User: An arginine on a strand of bacterial S-adenosylhomocysteine hydrolase marks this site, beside loops bearing threonine, leucine and proline. How does the antibody Fv meet it?

Target: MKNSKTLTTRVTERIARKRAKVLIREDFTDLGGYDQVGRILQALVRDGKLIKIGYGLYAKTRISTLNGSTVPAAPLPTLAKEALKRLGVSITPTRAEIDYQQGRSTQVPTGRLIGIQKRFNRKISFKEATINYELNTRQVPY

Starting design: VH: EVQLVESGGGLVQPGGSLRLSCAASGFTFDAYETHWVRQAPGKGLEWVAVIDHVISESAYADSVKGRFTISADTSKNTAYLQMNSLRAEDTAVYYCARENTDSGPRLDYWGQGTLVTVSS VL: DIQMTQSPSSLSASVGDRVTITCRASQDISNYLAWYQQKPGKAPKLLIYSASTLQSGVPSRFSGSGSGTDFTLTISSLQPEDFATYYCQQSKNIPWTFGQGTKVEIK

Here is the predicted structure of the unmutated complex.
Amino acid sequence: MKNSKTLTTRVTERIARKRAKVLIREDFTDLGGYDQVGRILQALVRDGKLIKIGYGLYAKTRISTLNGSTVPAAPLPTLAKEALKRLGVSITPTRAEIDYQQGRSTQVPTGRLIGIQKRFNRKISFKEATINYELNTRQVPY
Amino acid sequence: EVQLVESGGGLVQPGGSLRLSCAASGFTFDAYETHWVRQAPGKGLEWVAVIDHVISESAYADSVKGRFTISADTSKNTAYLQMNSLRAEDTAVYYCARENTDSGPRLDYWGQGTLVTVSS
Amino acid sequence: DIQMTQSPSSLSASVGDRVTITCRASQDISNYLAWYQQKPGKAPKLLIYSASTLQSGVPSRFSGSGSGTDFTLTISSLQPEDFATYYCQQSKNIPWTFGQGTKVEIK
Repeated sequence: MKNSKTLTTRVTERIARKRAKVLIREDFTDLGGYDQVGRILQALVRDGKLIKIGYGLYAKTRISTLNGSTVPAAPLPTLAKEALKRLGVSITPTRAEIDYQQGRSTQVPTGRLIGIQKRFNRKISFKEATINYELNTRQVPY
Repeated sequence: EVQLVESGGGLVQPGGSLRLSCAASGFTFDAYETHWVRQAPGKGLEWVAVIDHVISESAYADSVKGRFTISADTSKNTAYLQMNSLRAEDTAVYYCARENTDSGPRLDYWGQGTLVTVSS
Repeated sequence: DIQMTQSPSSLSASVGDRVTITCRASQDISNYLAWYQQKPGKAPKLLIYSASTLQSGVPSRFSGSGSGTDFTLTISSLQPEDFATYYCQQSKNIPWTFGQGTKVEIK
């Protein structure tokens, strides 16, 4: 018979098996109670295994070769777009991205402004970097 | 699956410039640090440069500081090495390589290399 | 900068032999050491990282040991496809540095 595993072990194994570099609370609803899972995720943040980038949003980590610090495993815009898609928020081009794509602007968009089709206000940040949203209900999603 | 493909090598005169490209596919490019490593004919490996896409920082070997610039266009999954003021001792095969830090830093995938020859 | 010194610089061995290559760091690098194999005209291939961890897809006849300043790559039973040059590399500090290489020739 399979021996019971601790909730911490089950959460950790779930994280290791997921290909995604960002984790959302919905990834763990079948494993345990909301508060119990939340305490485990916060412990993983304290241990440097995860970085909290927003409410209910956690990034996998890596060590930067350049400065030895623990950093998110992907750039913040990449993590944010992944999280939004899994939360059911369709991503659209921003006005700046459309202008660049169509040759009306030569400025390359930064990626920290993300076009969305429906209201979404959850703050996503790491250190000084913050994601902003442009609501574009009439744009075709990516 | 994971692939890195270098291009842009060739013959150049001393003092000239070249730009190398490293096209990546089969992985999330901006989640990994990208390195350039070179190998002079018949010689060993020499680390050249690294870019960390998450913190937007770079570092260089002393032998190339001020002459080489590593950069990337993450929308194209491509890293670049701009080489200026080239010298005969820069003659080498240039490899790009992906750094994996999960469970310890290492260069787990390498391109096939592109040859740069600096000669009159 | 951390200097990496490999020994020997070359060796000749027969298929089936046990081969040992050593690598010494000029200062403590803990276990931040990798081994690479390079065949003529080819890119290096990762064998071992973190001093002793075998890279996925690498045959189990390869093993690594050591920590601190002294490290060893062992090939337990040399095969014809193991004819190559082997490099150690420290990943503790920038700039990353490689050993001079060890050429393994098959008799």

Expert: Every structure and binding effect here is computed, not measured. Numbering is sequential along each chain, and residues without a VH or VL label are the target's.

The arginine, R62, forms salt bridges with VH E33 and VH D52. Nearby, T65 lies against both antibody chains, while CDR-H2 covers L66, V71 and P75. Each variant is made from the best design so far, called the template.

User: VH A31 grazes R62, A73 and A74, and VH S58 grazes L66. What is VH A31D/S58T predicted to do to the strength of the complex?

Expert: Weaken it, so the starting design remains the template. No reliable pose emerges. A charged aspartate may sit badly beside the target's alanines, but either substitution could be responsible.

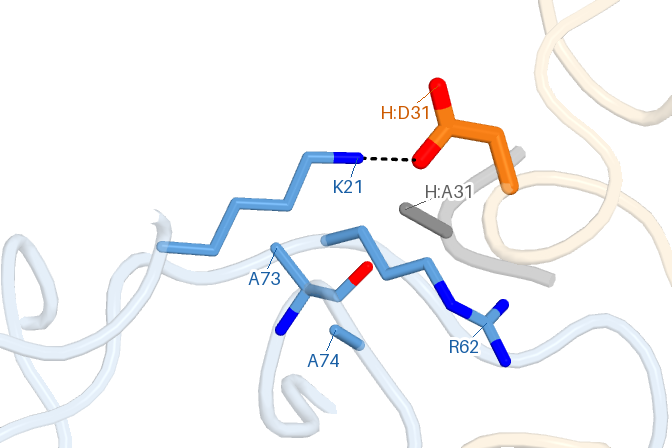
VH A31D near R62, A73 and A74, with the old side chain gray, the new one orange and target residues blue. Throughout, dashed lines are the polar contacts of just the one model drawn; the text counts only contacts that most of the models share.

User: VH E33 pairs with R62 and hydrogen-bonds to T65, while VH V54 rests against R62, V71, A74 and P75. Which better describes VH E33D/V54I in the predictions: a stronger binder than the template, or a weaker one?

Expert: A weaker one, with uncertain geometry. The shorter acid may not reach T65, or isoleucine may crowd the space that valine fills.

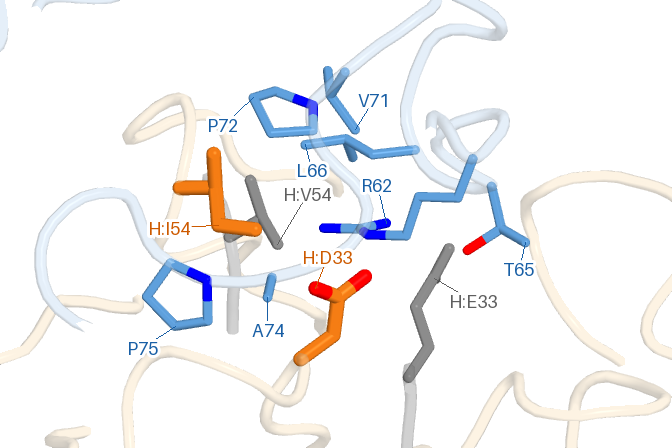
VH E33D/V54I with R62, T65, V71, A74 and P75.

User: VH V54S/T101G changes that same valine and a CDR-H3 threonine that skims R62, I63 and T65. Would it be expected to bind better or worse?

Expert: Worse than the template. Its contacts cannot be assigned, but serine offers less nonpolar surface, and glycine may loosen the loop.

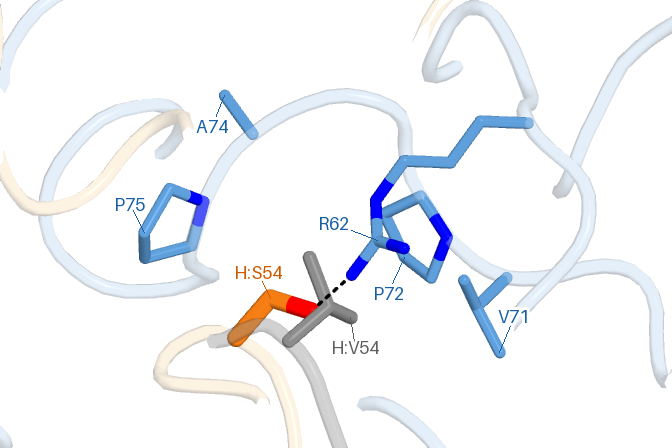
VH V54S with R62, V71, A74 and P75.

User: VH D52 pairs with R62, hydrogen-bonds to S64 and touches L66. What does VH D52N/T101N, which also replaces that lightly engaged threonine, do to computed binding?

Expert: Weakens it, leaving no dependable pose. Asparagine has aspartate's shape without its charge, so a lost salt bridge is a plausible cause, though the pair does not isolate it.

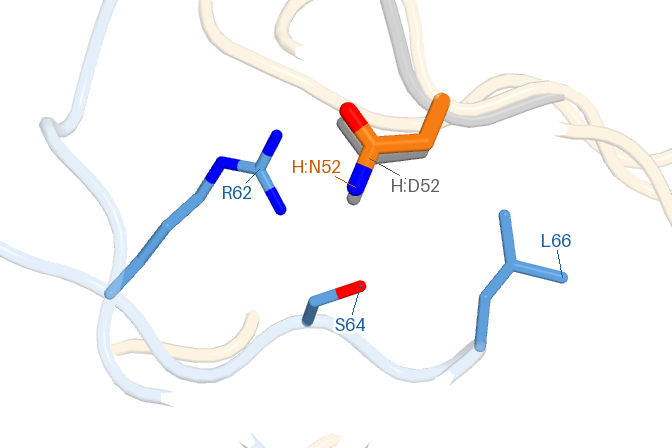
VH D52N laid onto the template's pose, with R62, S64 and L66.

User: VH A31I/VL I94V alters the alanine near A73 and A74, plus a CDR-L3 isoleucine lying against T65. Is it modelled as a stronger or a weaker binder?

Expert: A weaker one, and its placement is unclear. Isoleucine may be too bulky in CDR-H1, or the smaller valine may cover T65 less well.

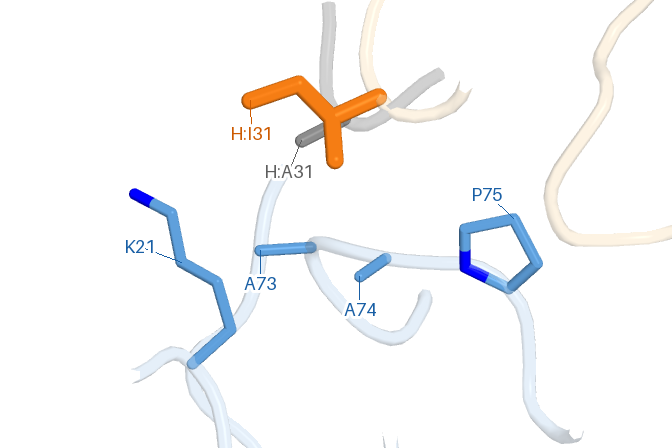
VH A31I with K21, A73, A74 and P75.

User: VH D52 is a partner of R62, and VH I55 leans on L66 and V71. Would VH D52G/I55V be predicted to bind better or worse?

Expert: Worse. There is no trustworthy structure, but glycine removes the acid and valine trims a hydrophobic side chain, so both could loosen the hold of CDR-H2.

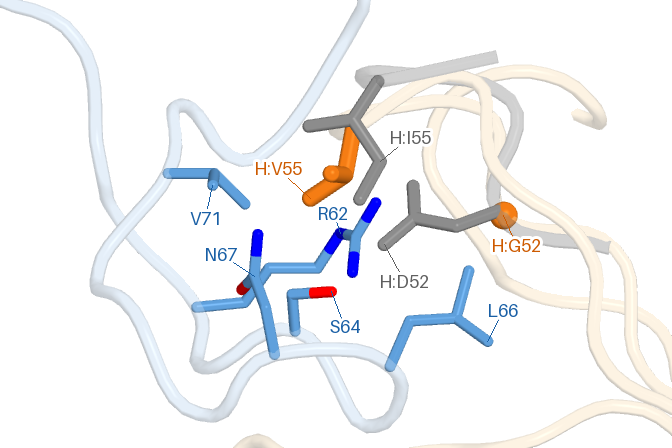
VH D52G/I55V laid onto the template's pose, with R62, S64, L66 and V71.

User: VH E33 engages R62 and T65, both of which VH T101 brushes. What does VH E33Y/T101S do to the modelled strength of the complex?

Expert: Weakens it, with the pose unresolved. A large, neutral tyrosine cannot keep the salt bridge and may not fit the space.

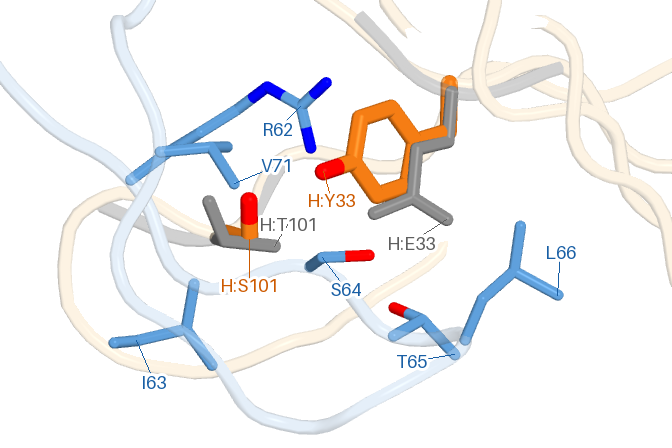
VH E33Y/T101S laid onto the template's pose, with R62, I63 and T65.

User: VH D30 touches P75 and hydrogen-bonds to the helix residue T78, while VH E57 just reaches L66. Which describes VH D30S/E57P: stronger predicted binding, or weaker?

Expert: Weaker. The new contacts are unknown, but serine may fall short of T78, and proline could distort the CDR-H2 backbone.

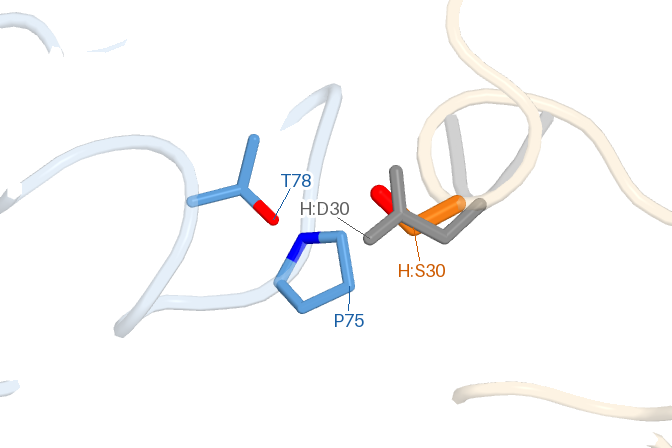
VH D30S laid onto the template's pose, with P75 and T78.

User: VH D30L/I55V replaces that partner of T78 and the isoleucine on L66 and V71. Would its computed binding be better or worse?

Expert: Worse than the template's, with no settled pose. Leucine's side chain cannot hydrogen-bond to T78, which may matter, as may the smaller surface of valine.

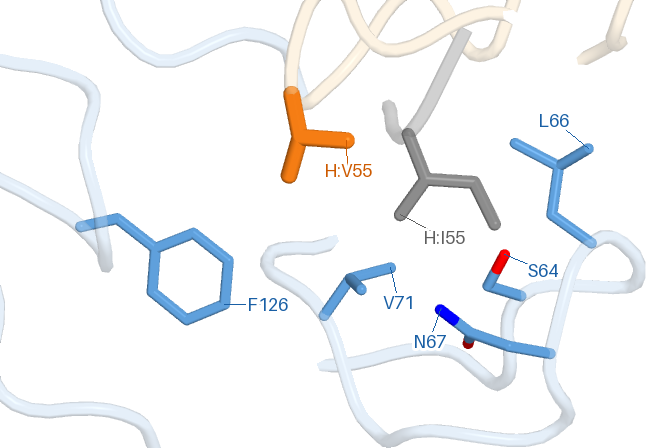
VH I55V with S64, L66, N67 and V71.

User: VH I55 lies on L66 and V71, with VH S58 at the fringe of L66. What is VH I55M/S58G expected to do to the complex?

Expert: Weaken it. No clear pose shows why, though methionine and glycine both add flexibility, which could make CDR-H2 costlier to order on binding.

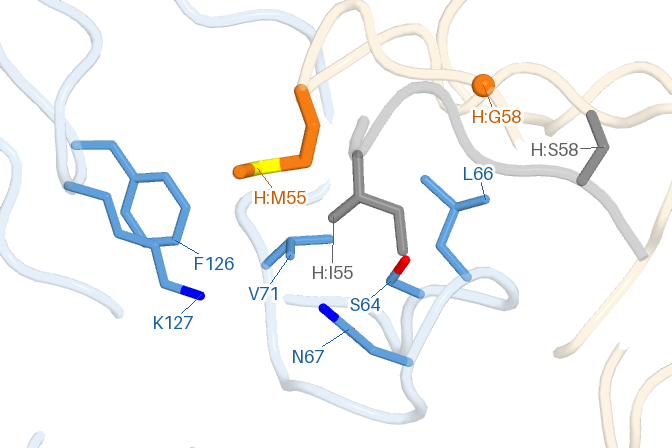
VH I55M/S58G with L66, N67, V71 and F126.

User: VH E33 bonds to R62 and to the side chain and backbone of T65, while VH H53 only brushes P75. Is VH E33D/H53Y predicted to be a stronger binder or a weaker one?

Expert: A far stronger binder, and it becomes the template. VH D33 keeps the salt bridge but gives up T65, and VH Y53 still only brushes P75, so the contacts do not explain the gain. VH E33D loses when paired with VH V54I, which suggests that the accompanying substitution matters, but neither change here can take sole credit.

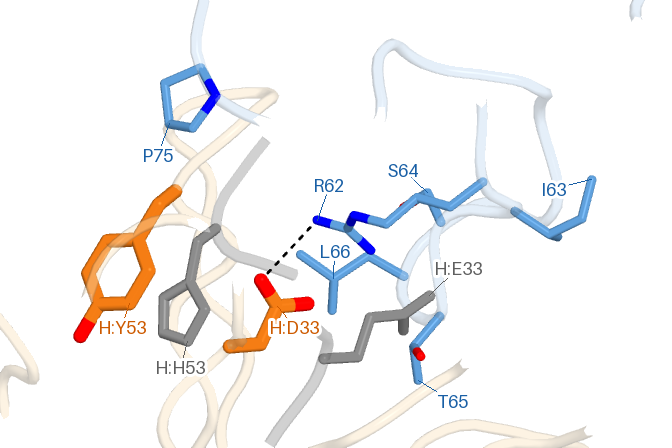
VH E33D/H53Y with R62, T65 and P75.

User: In this template, VH E57 grazes L66, and VH T101 grazes R62, I63 and T65. Would VH E57A/T101V be expected to bind better or worse?

Expert: Far worse, so the template stands. VH A57 still grazes L66 and VH V101 presses against R62, while VL I94 loses its contact with T65. A nonpolar group beside the arginine may disturb its surroundings and shift the fit, though the lost acid could also contribute.

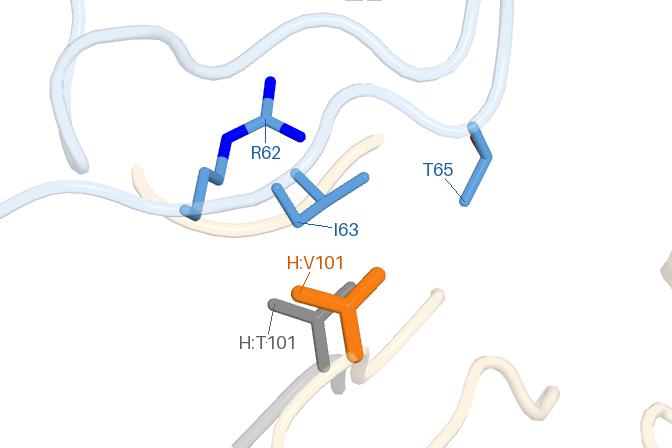
VH T101V with R62, I63 and T65.

User: VL I94 rests on T65. What does VL I94L alone do to the predicted strength of the complex?

Expert: Strengthens it, and the substitution is carried forward. VL L94 contacts both T65 and L66, while VH I55 lets go of L66. Leucine branches farther from the backbone than isoleucine, which probably helps it reach across this target loop.

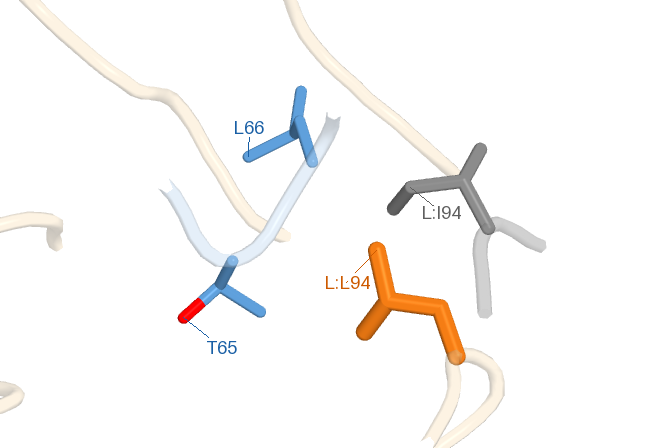
VL I94L with T65 and L66.

User: VH E57 is marginally in touch with L66, and VH D102 in CDR-H3 has no consistent target contact. Which better describes VH E57K/D102E as modelled: stronger or weaker?

Expert: Stronger, and both substitutions join the template. VH K57 stays at the edge of L66, and VH E102 just reaches K60. The longer acid may gain some attraction to that lysine, but the contact is faint, and the charge reversal in CDR-H2 could matter as much.

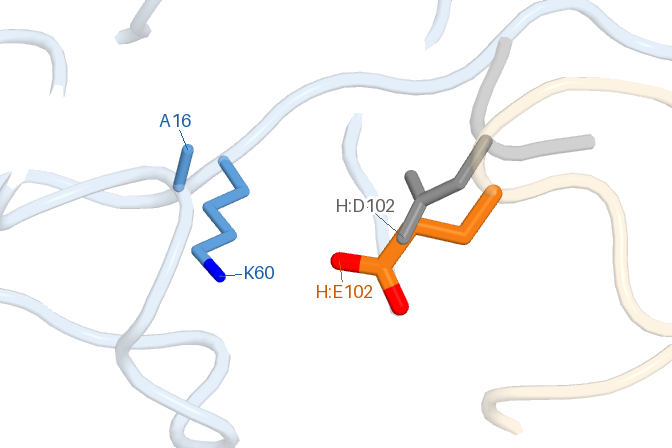
VH D102E with A16 and K60.

User: VH Y32 in CDR-H1 lies along K21 and hydrogen-bonds to it. Would VH Y32L be predicted to bind better or worse?

Expert: Far worse, with no credible pose, so the tyrosine stays. This substitution comes alone, which ties the loss to this position. Leucine has neither a hydroxyl to bond with K21 nor a flat ring to support its long side chain, and that is the likely reason.

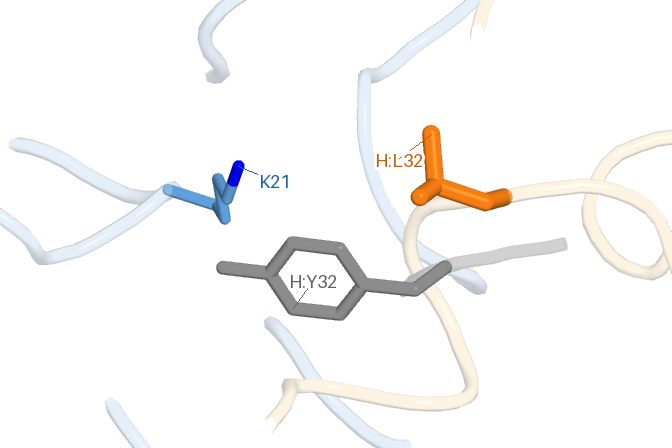
VH Y32L with K21.

User: VH D30 now touches P75 and T78, hydrogen-bonding to the latter, and VH P105 in CDR-H3 skims T65. What does VH D30A/P105T do to computed binding strength?

Expert: Weakens it greatly, and neither substitution is kept. VH A30 retains P75 but loses T78, VH T105 makes no lasting contact, and VH Y32 comes away from K21. The aspartate may help position all of CDR-H1, although removing proline could also reshape CDR-H3.

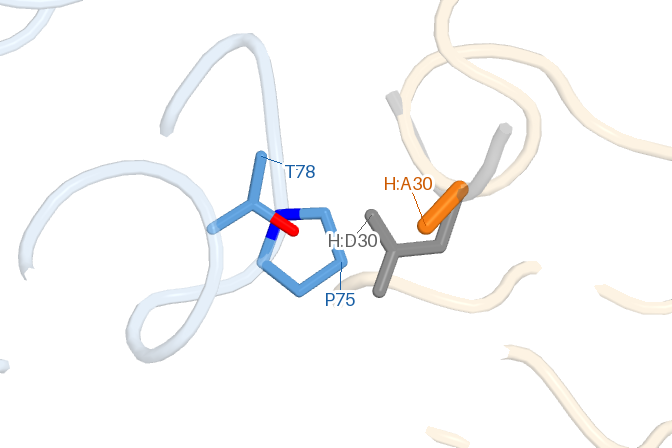
VH D30A with P75 and T78.

User: VH A31 now sits against A74, and VH S58 still grazes L66. Is VH A31I/S58I expected to be a stronger binder than the template, or a weaker one?

Expert: A far weaker one, whose pose cannot be trusted. Every variant that enlarges VH A31 loses, suggesting little room beside A74, though each also carries another substitution.

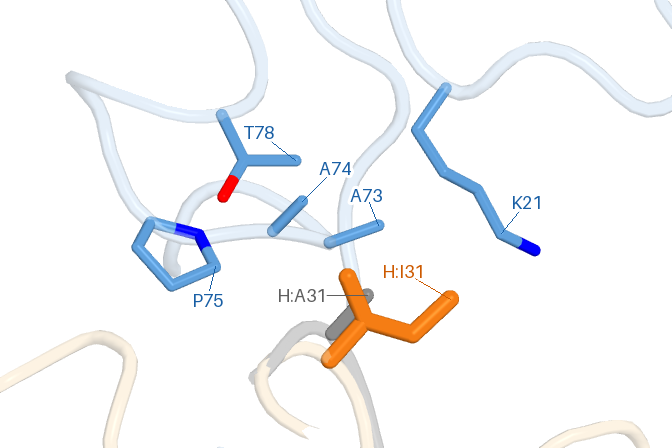
VH A31I with K21, A73, A74, P75 and T78.

User: Which design is best overall?

Expert: The one carrying VH E33D/H53Y/E57K/D102E and VL I94L. It is predicted to bind far better than the starting design, and its interface is modelled with confidence.

Final design: VH: EVQLVESGGGLVQPGGSLRLSCAASGFTFDAYDTHWVRQAPGKGLEWVAVIDYVISKSAYADSVKGRFTISADTSKNTAYLQMNSLRAEDTAVYYCARENTESGPRLDYWGQGTLVTVSS VL: DIQMTQSPSSLSASVGDRVTITCRASQDISNYLAWYQQKPGKAPKLLIYSASTLQSGVPSRFSGSGSGTDFTLTISSLQPEDFATYYCQQSKNLPWTFGQGTKVEIK

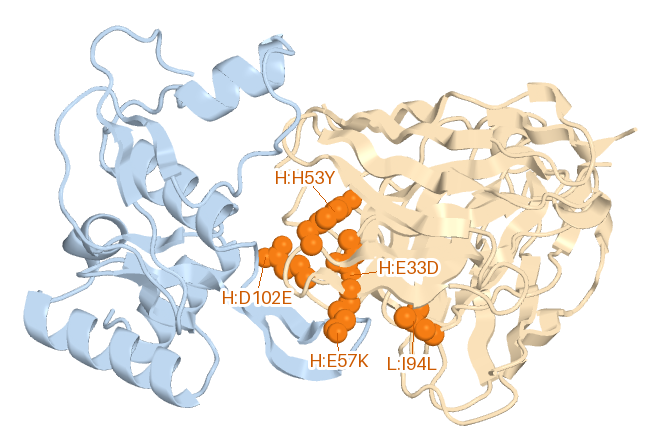
The whole final complex, with the target pale blue, the binder pale orange and side chains that differ from the start as orange spheres.

User: What does this target want from a binder?

Expert: The predictions favor acids at R62, with closely fitted hydrophobic side chains around them. VH D33 and VH D52 supply the salt bridges, and the latter also bonds to S64. On the adjoining loop, T65 hydrogen-bonds to VH E99 and meets VL W96, L66 meets VH V50, and leucine at VL 94 spans both target residues. The compact VH V54 fits against V71, P72, A74 and P75.

In CDR-H1, they favor tyrosine at VH 32 for K21, aspartate at VH 30 for T78 and a small alanine at VH 31 beside A74. The framework's VH D73 adds a hydrogen bond to the target's Y100. VH Y53, VH K57 and VH E102 belong to improving pairs, but their contacts are slight and their separate roles unknown.

The clearest thing to avoid is trading VH Y32 for an aliphatic residue such as leucine. Less firmly, because the evidence comes from paired substitutions, the predictions disfavor neutralizing the acids at R62, replacing VH D30 or VH T101, enlarging VH A31, and reshaping VH V54 or VH I55.